The target is a phage ABA sandwich domain-containing protein from Desulfovibrionaceae.

Target sequence: MSELIIEDLEKQLDEFFGAELPDRALQDVNVALQVAEMVKCKGYSFQMEDLCRRSMDESMWRASFSKDGEDFYVDDARAAVAVCAAVVKALG

Starting nanobody (VHH) sequence: QVQLQESGGGLVQAGGSLRLSCVASGRTISSDAMVWFRQAPGKERKFVAAIYNGGTIYAESVKGRFTISRDNAKNTVHLQMNSLKPEDTAVYYCHSYDEGSGLHYWGKGTQVTVSS

Folding the sequences together gives this model.
């Protein structure tokens, strides 16, 4: 059983975007949101939710992309990872 | 320490406008991803709009009606909300992600109530 692996996500993102993939997308929310906008330009709707509201020290983010009645979402404590993994799921 | 403070909420009739502000202290937010979330009673905080390096992104439900902007001289982010609808009623939270520390910062929220 494997969890979300950064190295695998980087490889998949590179396959989708190539040279257009900005550096640090999995580490920097600014960059992850830039990638999300690139996906919205392909006709997807983007949504993001904070699922763990009871403590500011705990985070669980849901990032979602939707198109044509299909929803693709990923939950991860790391916001940039959640966004980028949802991208991979939507485009894969 | 880092603090975010929202203002500009209130009661407004449907079709009206409000401008929210989020002022940051304790750090410079000019290169942060700054995000507005909103929370209806009993629900999760949901994404509304973000401003990041190179652009903005909006939830579909607010696109064309809301505009996020940044005033770096005042260390402030704004959310201009036009054509308000009752379903926009929520507490609006400003959020900042500090990549250096990995911490998320939230303001205390500002109530927006849109009457029909």
């Amino acid at each position: 059983m494997s969890e979300l692996i950064i190295e695998d996500l980087e490889k998949q993102l590179d396959e989708f975007f190539g040279a257009e993939l900005p550096d640090r997308a999995l580490q920097d929310v600014n960059v992850a949101l830039q990638v999300a906008e690139m996906v919205k330009c392909k006709g997807y709707s983007f949504q993001m939710e904070d699922l763990c509201r009871r403590s500011m020290d705990e985070s669980m983010w849901r990032a979602s992309f939707s198109k044509d009645g299909e929803d693709f979402y990923v939950d991860d404590a790391r916001a940039a990872v959640a966004v980028c993994a949802a991208v991979v799921k939507a485009l894969g | 320490q880092v603090q975010l403070q929202e203002s500009g909420g209130g009661l407004v009739q449907a079709g009206g406008s409000l401008r929210l502000s989020c002022v940051a202290s304790g750090r410079t937010i000019s290169s942060d991803a700054m995000v507005w979330f909103r929370q209806a009673p009993g629900k999760e905080r949901k994404f509304v709009a973000a401003i990041y390096n190179g652009g903005t992104i909006y939830a579909e439900s607010v696109k064309g009606r809301f505009t996020i902007s940044r005033d770096n001289a005042k260390n402030t982010v704004h959310l201009q909300m036009n054509s308000l609808k009752p379903e926009d009623t929520a507490v609006y939270y400003c959020h900042s992600y500090d990549e250096g520390s990995g911490l998320h910062y939230w303001g205390k929220g500002t109530q927006v109530t849109v009457s029909s």

All structures and binding effects described here, however plausible, are computed rather than measured.

## Mutant 1: I57V

I57V shortens the binder's CDR2 residue Ile57 (numbered sequentially along the chain), which rests against target Ala36, Lys40 and Phe46. The predicted complex is looser than with the starting design, which remains the baseline. The mutant cannot be placed reliably on the target, but valine may be too short to fill this site.

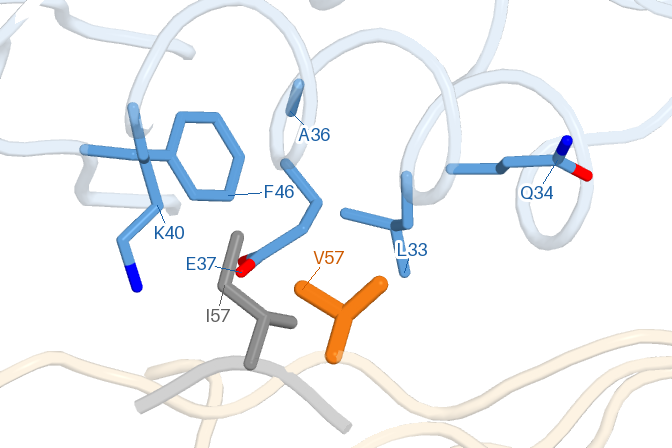
I57V near target Ala36, Lys40 and Phe46, with the old side chain gray, the new one orange and target residues blue. Dashes in these pictures mark polar contacts in a single prediction; the text follows the consensus of the predictions, so the two can differ.

## Mutant 2: A50T

A50T enlarges Ala50 in CDR2, which only grazes target Leu33. The swap is predicted to be highly detrimental to binding and is dropped. No dependable binding mode emerges; one possibility is that a branched, polar side chain fits poorly so close to the target's leucine.

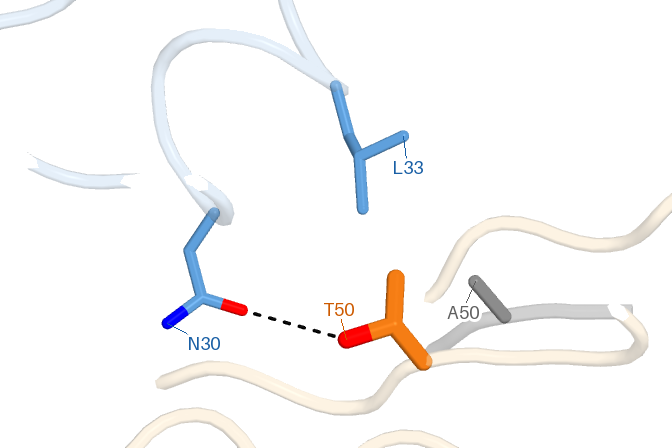
A50T beside target Asn30 and Leu33.

## Mutant 3: N53S+I57Q

N53S+I57Q alters two CDR2 residues: Asn53, whose backbone hydrogen-bonds to target Asn30, and Ile57, which meets target Ala36, Lys40 and Phe46. Given this pair, binding is expected to be greatly diminished, and the baseline stands. The new contacts are uncertain. A polar amide may suit the site around position 57 poorly, but the two effects cannot be separated.

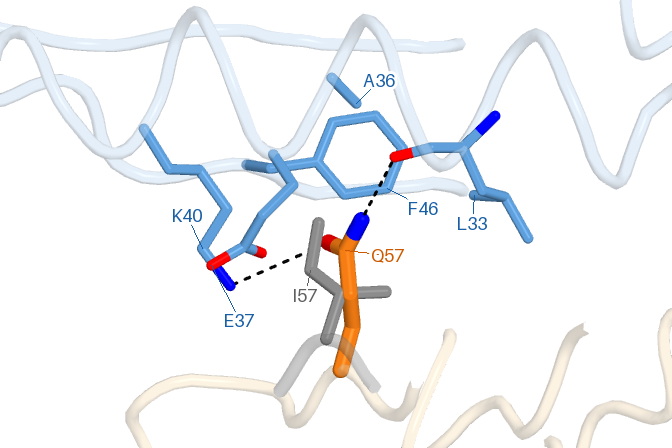
I57Q with target Leu33, Ala36, Glu37, Lys40 and Phe46.

## Mutant 4: Y52F

Y52F removes the hydroxyl from CDR2 Tyr52, which lies along the target's helical residues Asn30, Leu33 and Gln34. The modelled complex is about as tight as with the baseline, and the swap is not adopted. Phe52 meets the same residues, suggesting that the ring supplies most of what this position contributes here.

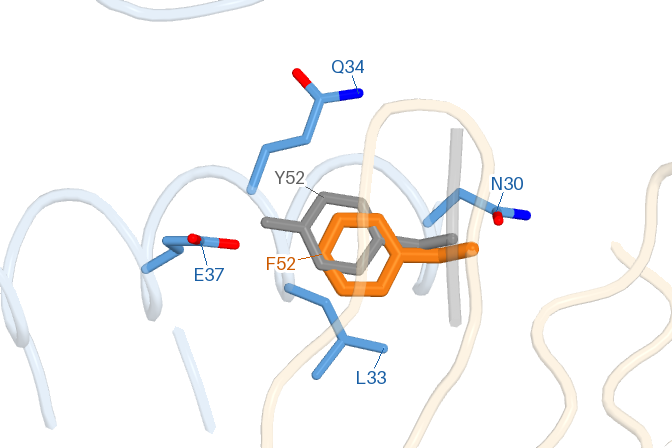
Y52F against target Asn30, Leu33, Gln34 and Glu37.

## Mutant 5: D32I

D32I replaces the acidic Asp32 of CDR1, which has only marginal contact with target Asn30. The swap is predicted to be highly beneficial for binding, and this mutant becomes the baseline.

Ile32 sits against target Asn30, and binder Tyr52 shifts from that residue to target Glu37. Binder Glu44 reaches target Asp50 but also nears the like-charged Glu49, while binder Ser31 loses its backbone hydrogen bond to target Asn30. Isoleucine plausibly offers a better packing surface without the cost of partly burying a charge.

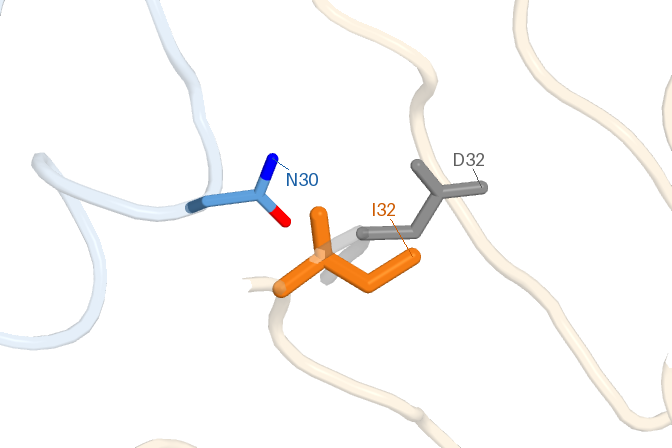
D32I next to target Asn30.

## Mutant 6: I57S

I57S puts a small polar residue in place of binder Ile57, which now contacts target Leu33, Glu37, Lys40 and Phe46. With this swap, expected binding is sharply diminished, so the baseline is retained. Ser57 only brushes target Glu37 and Lys40, and binder Ile32 and Ala33 lose interactions with target Asn30. Serine probably lacks the nonpolar bulk needed to reach the target's leucine and phenylalanine.

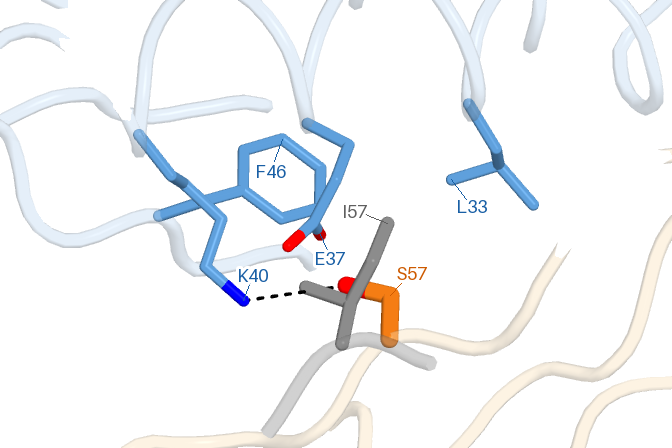
I57S with target Leu33, Glu37, Lys40 and Phe46.

## Mutant 7: I57L

I57L exchanges the same isoleucine, in contact with target Leu33, Glu37, Lys40 and Phe46, for its isomer. The resulting complex is predicted to be tighter, and the baseline now carries D32I+I57L.

Leu57 keeps target Glu37, Lys40 and Phe46 but not Leu33, so the contacts alone do not explain the gain. Leucine preserves the hydrophobic volume while branching farther from the backbone, which may fit more comfortably.

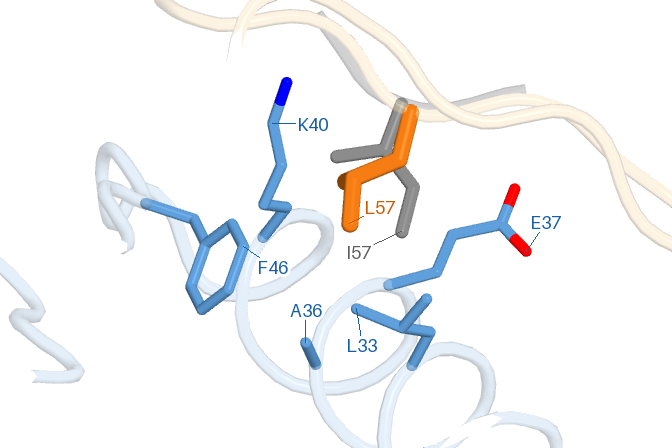
I57L among target Leu33, Ala36, Glu37, Lys40 and Phe46.

## Mutant 8: E99H

E99H replaces CDR3 Glu99, which forms a salt bridge with target Arg24 and lies against target Asp28. Relative to the baseline, the swap is predicted to be detrimental to binding and is not kept.

His99 contacts target Arg24, Gln27 and Asp28, hydrogen-bonding to Arg24 and the Gln27 backbone. These additions may not repay the loss of the charge pair and of the contact between binder Ile32 and target Asn30.

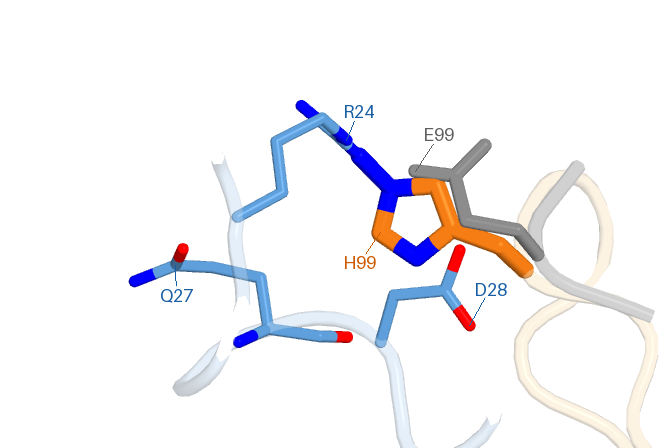
E99H near target Arg24, Gln27 and Asp28.

## Mutant 9: I32L

I32L moves the branch point of CDR1 Ile32, which leans on target Asn30. Given this swap, binding is expected to be diminished, and isoleucine stays. Leu32 makes only glancing contact with that asparagine, as the original aspartate did. Hydrophobicity alone therefore seems insufficient, and branching close to the backbone may be what brings this side chain against the target.

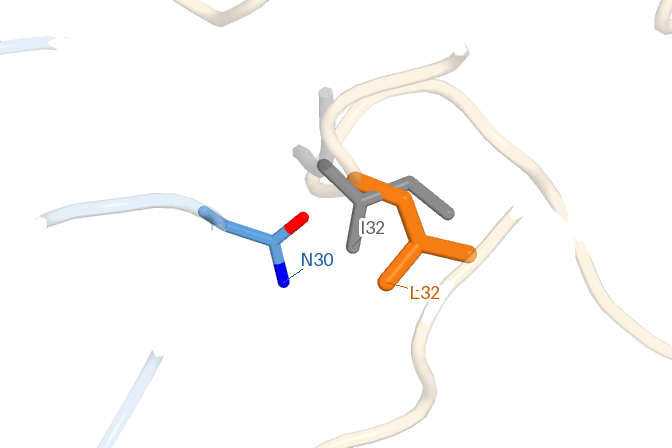
I32L beside target Asn30.

## Mutant 10: A33V+Y58H

A33V+Y58H changes CDR1 Ala33, which touches target Asn30 and hydrogen-bonds to it through the backbone, and CDR2 Tyr58, whose backbone bonds to target Lys40. The computed complex is much looser than with the baseline, and neither swap is retained.

Val33 still touches target Asn30, but His58 scarcely reaches target Lys40. Both hydrogen bonds disappear, as does the packing of binder Ile32. The bulkier valine may displace CDR1, although either swap could be responsible.

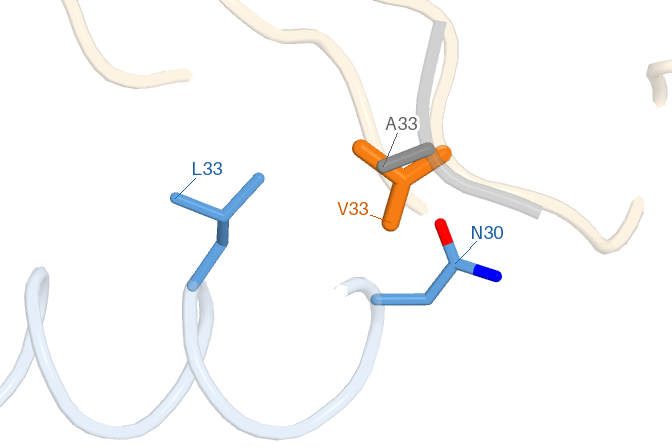
A33V with target Asn30 and Leu33.

## Mutant 11: Y97V+H104Y

Y97V+H104Y alters two CDR3 residues. Tyr97 covers target Asp28 and Val29 and makes a backbone hydrogen bond to target Asn30, while His104 rests on target Trp61. The pair is predicted to be strongly detrimental to binding and is discarded.

Val97 retains only target Val29. Tyr104 keeps target Trp61 and adds a hydrogen bond to the backbone of target Ala79, while binder Ile32 loses its packing. Lost coverage at 97, extra bulk at 104, or both could account for the result.

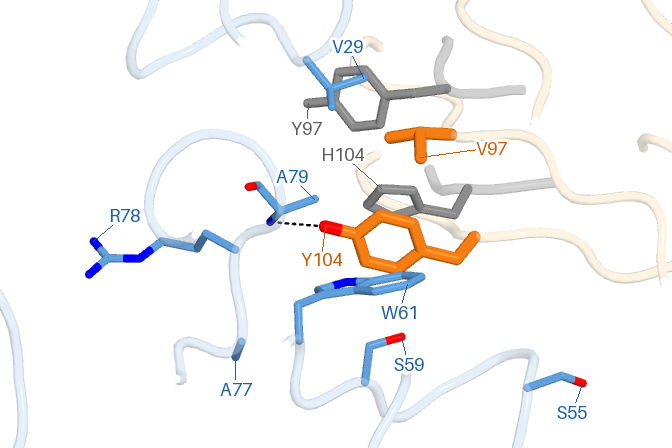
Y97V+H104Y near target Val29, Trp61 and Ala79.

## Mutant 12: Y52F+G54Q

Y52F+G54Q changes two CDR2 positions. In this baseline Tyr52 contacts target Gln34 and Glu37 and hydrogen-bonds to the latter, whereas Gly54 has no consistent partner. Given both swaps, binding is expected to be improved, and they join D32I+I57L in the baseline.

Phe52 gives up the hydrogen bond but adds target Leu33, and Gln54 lies against target Gln34 and hydrogen-bonds to it. Binder Leu57 gains target Leu33 and Ala36, although binder Arg45 loses its salt bridge to target Asp50. Fuller coverage of the helix probably outweighs the losses. The earlier neutrality of Y52F points toward Gln54, but that comparison used a different baseline and G54Q is not tested alone.

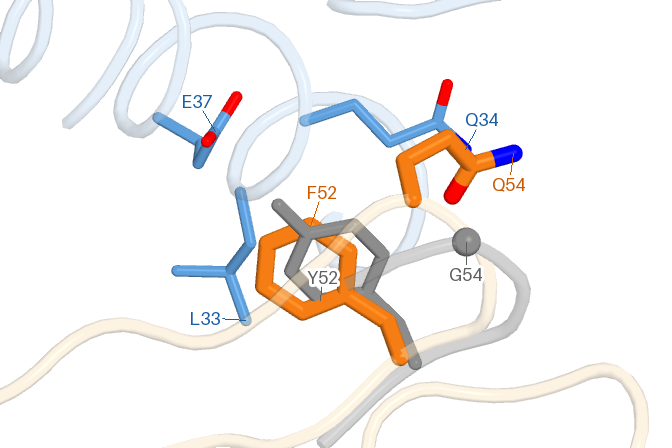
Y52F+G54Q along target Leu33, Gln34 and Glu37.

## Mutant 13: L57E

L57E introduces a charge at binder Leu57, now nestled among target Leu33, Ala36, Glu37, Lys40 and Phe46. The predicted complex is far looser than with the baseline, so leucine stays. The mutant's placement is too uncertain to assign contacts. A carboxylate would probably be costly to bury beside nonpolar residues and target Glu37, even with target Lys40 nearby.

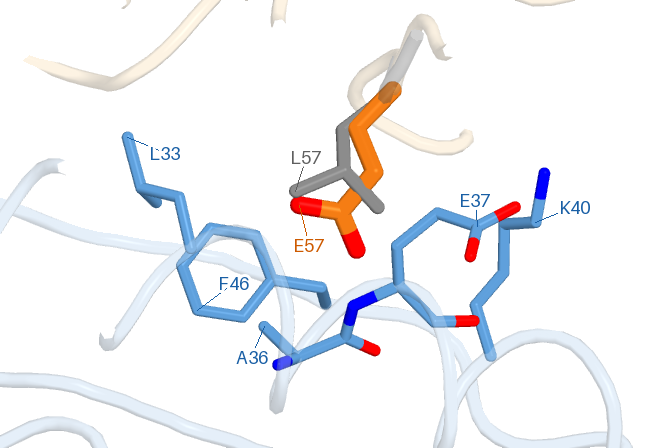
L57E laid onto the earlier design's pose, with target Leu33, Ala36, Glu37, Lys40 and Phe46.

## Mutant 14: L57G

L57G removes the side chain that binder Leu57 presents to target Leu33, Ala36, Glu37, Lys40 and Phe46. The swap is modelled as severely detrimental to binding and is not carried forward.

Gly57 merely skims target Glu37 and Lys40. Binder Gln54 loses its hydrogen bond to target Gln34, and CDR1 loses interactions with target Asn30. Together with the serine and valine mutants, this suggests that the site needs filling and helps to seat the neighbouring loops.

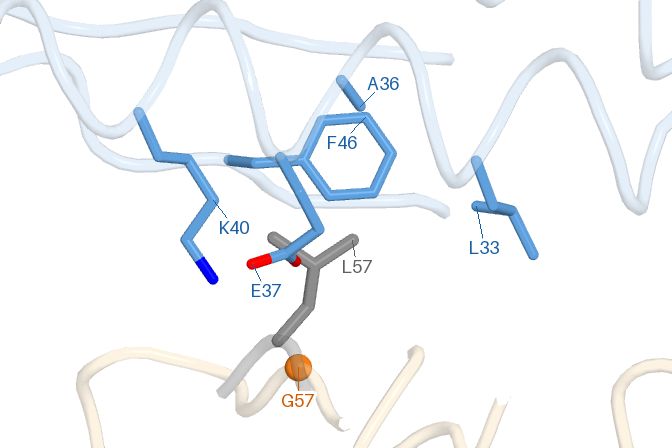
L57G with target Leu33, Ala36, Glu37, Lys40 and Phe46.

## Mutant 15: H104W

H104W enlarges the ring of CDR3 His104, which contacts target Trp61. With tryptophan here, expected binding is greatly diminished, and the baseline is unchanged.

Trp104 reaches target Val29 and Ala79 as well as Trp61. However, binder Ile32 parts from target Asn30, and binder Leu57 from target Leu33 and Ala36. The larger ring may gain its local contacts by shifting the binder away from more valuable ones on the helix.

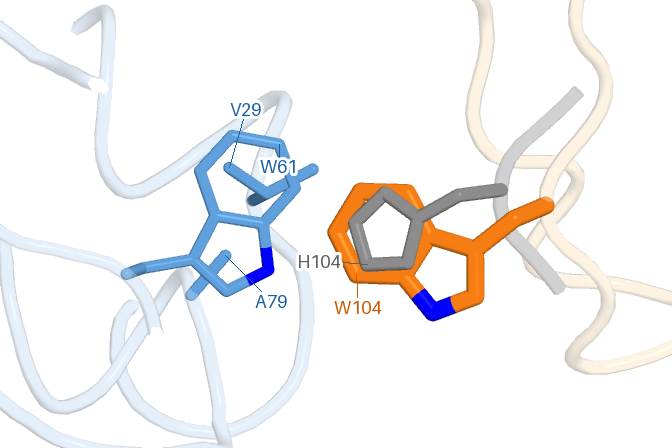
H104W beside target Val29, Trp61 and Ala79.

## Mutant 16: Y97H

Y97H places a smaller, more polar ring at CDR3 Tyr97, which spans target Asp28 and Val29 and bonds through its backbone to target Asn30. The modelled complex is much looser than with the baseline, and tyrosine is retained.

His97 holds only target Val29. Binder Arg45 and Glu99 regain salt bridges to target Asp50 and Arg24, respectively, but binder Ile32 loses its packing and Gln54 its hydrogen bond. Histidine appears unable to match the reach of tyrosine.

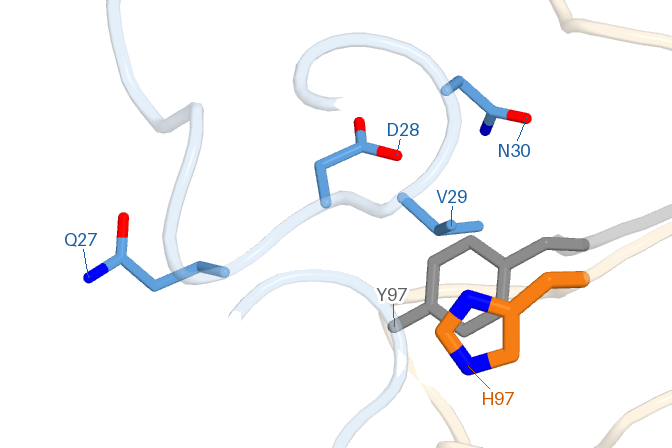
Y97H near target Gln27, Asp28, Val29 and Asn30.

## Mutant 17: Y97G

Y97G strips the side chain from binder Tyr97, the partner of target Asp28, Val29 and Asn30. Relative to the baseline, the swap is predicted to be highly detrimental to binding and is dropped.

Gly97 makes no lasting contact, binder Gln54 loses its hydrogen bond, and binder Leu57 withdraws from target Leu33 and Ala36. As with histidine, the likely cause is lost coverage by the large ring, perhaps compounded here by a more flexible loop.

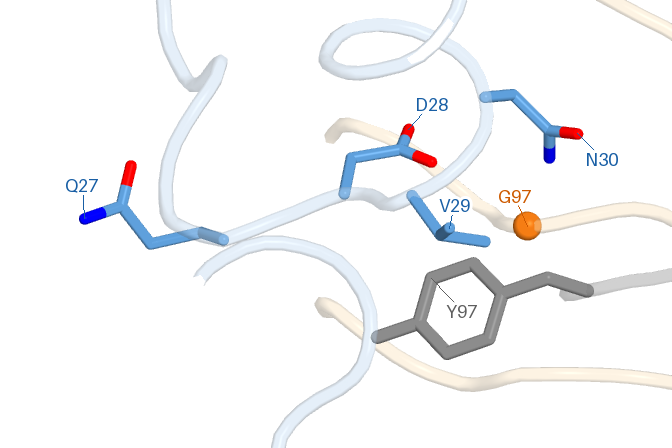
Y97G with target Gln27, Asp28, Val29 and Asn30.

## Final design

The best design overall carries D32I+Y52F+G54Q+I57L. It is predicted to bind far better than the starting nanobody, and its interface is modelled with confidence.

Final sequence: QVQLQESGGGLVQAGGSLRLSCVASGRTISSIAMVWFRQAPGKERKFVAAIFNQGTLYAESVKGRFTISRDNAKNTVHLQMNSLKPEDTAVYYCHSYDEGSGLHYWGKGTQVTVSS

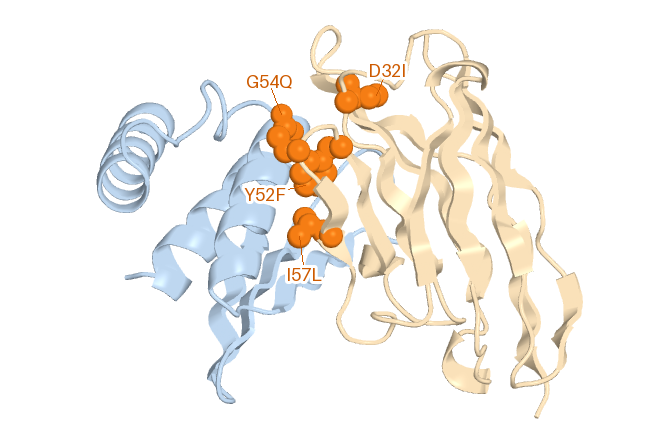
The whole final complex, with the target pale blue, the binder pale orange and the side chains that differ from the start as orange spheres.

## What the predictions favor

The predictions favor close coverage of the target's helical surface from Val29 to Lys40. Binder position 57 needs a substantial aliphatic side chain, with leucine preferred to isoleucine. Position 32 does best with isoleucine against target Asn30, and position 97 with tyrosine over target Asp28 and Val29. Position 52 accepts phenylalanine or tyrosine, and Phe52 paired with Gln54 is favored around target Gln34.

The binder's framework supplies another contact surface, which these swaps leave untested. Binder Arg45 and Phe47 form backbone hydrogen bonds with target Asp50 and Met48, and binder Lys46 pairs with target Glu49. Binder Phe37 and Trp106 join CDR3 His104 around target Trp61.

The predictions disfavor small or acidic residues at binder position 57, smaller residues at 97, threonine at 50, histidine at 99 and tryptophan at 104, as well as the pairs N53S+I57Q, A33V+Y58H and Y97V+H104Y. Extra contacts or salt bridges elsewhere do not appear to compensate when the binder loses its fit along the helix.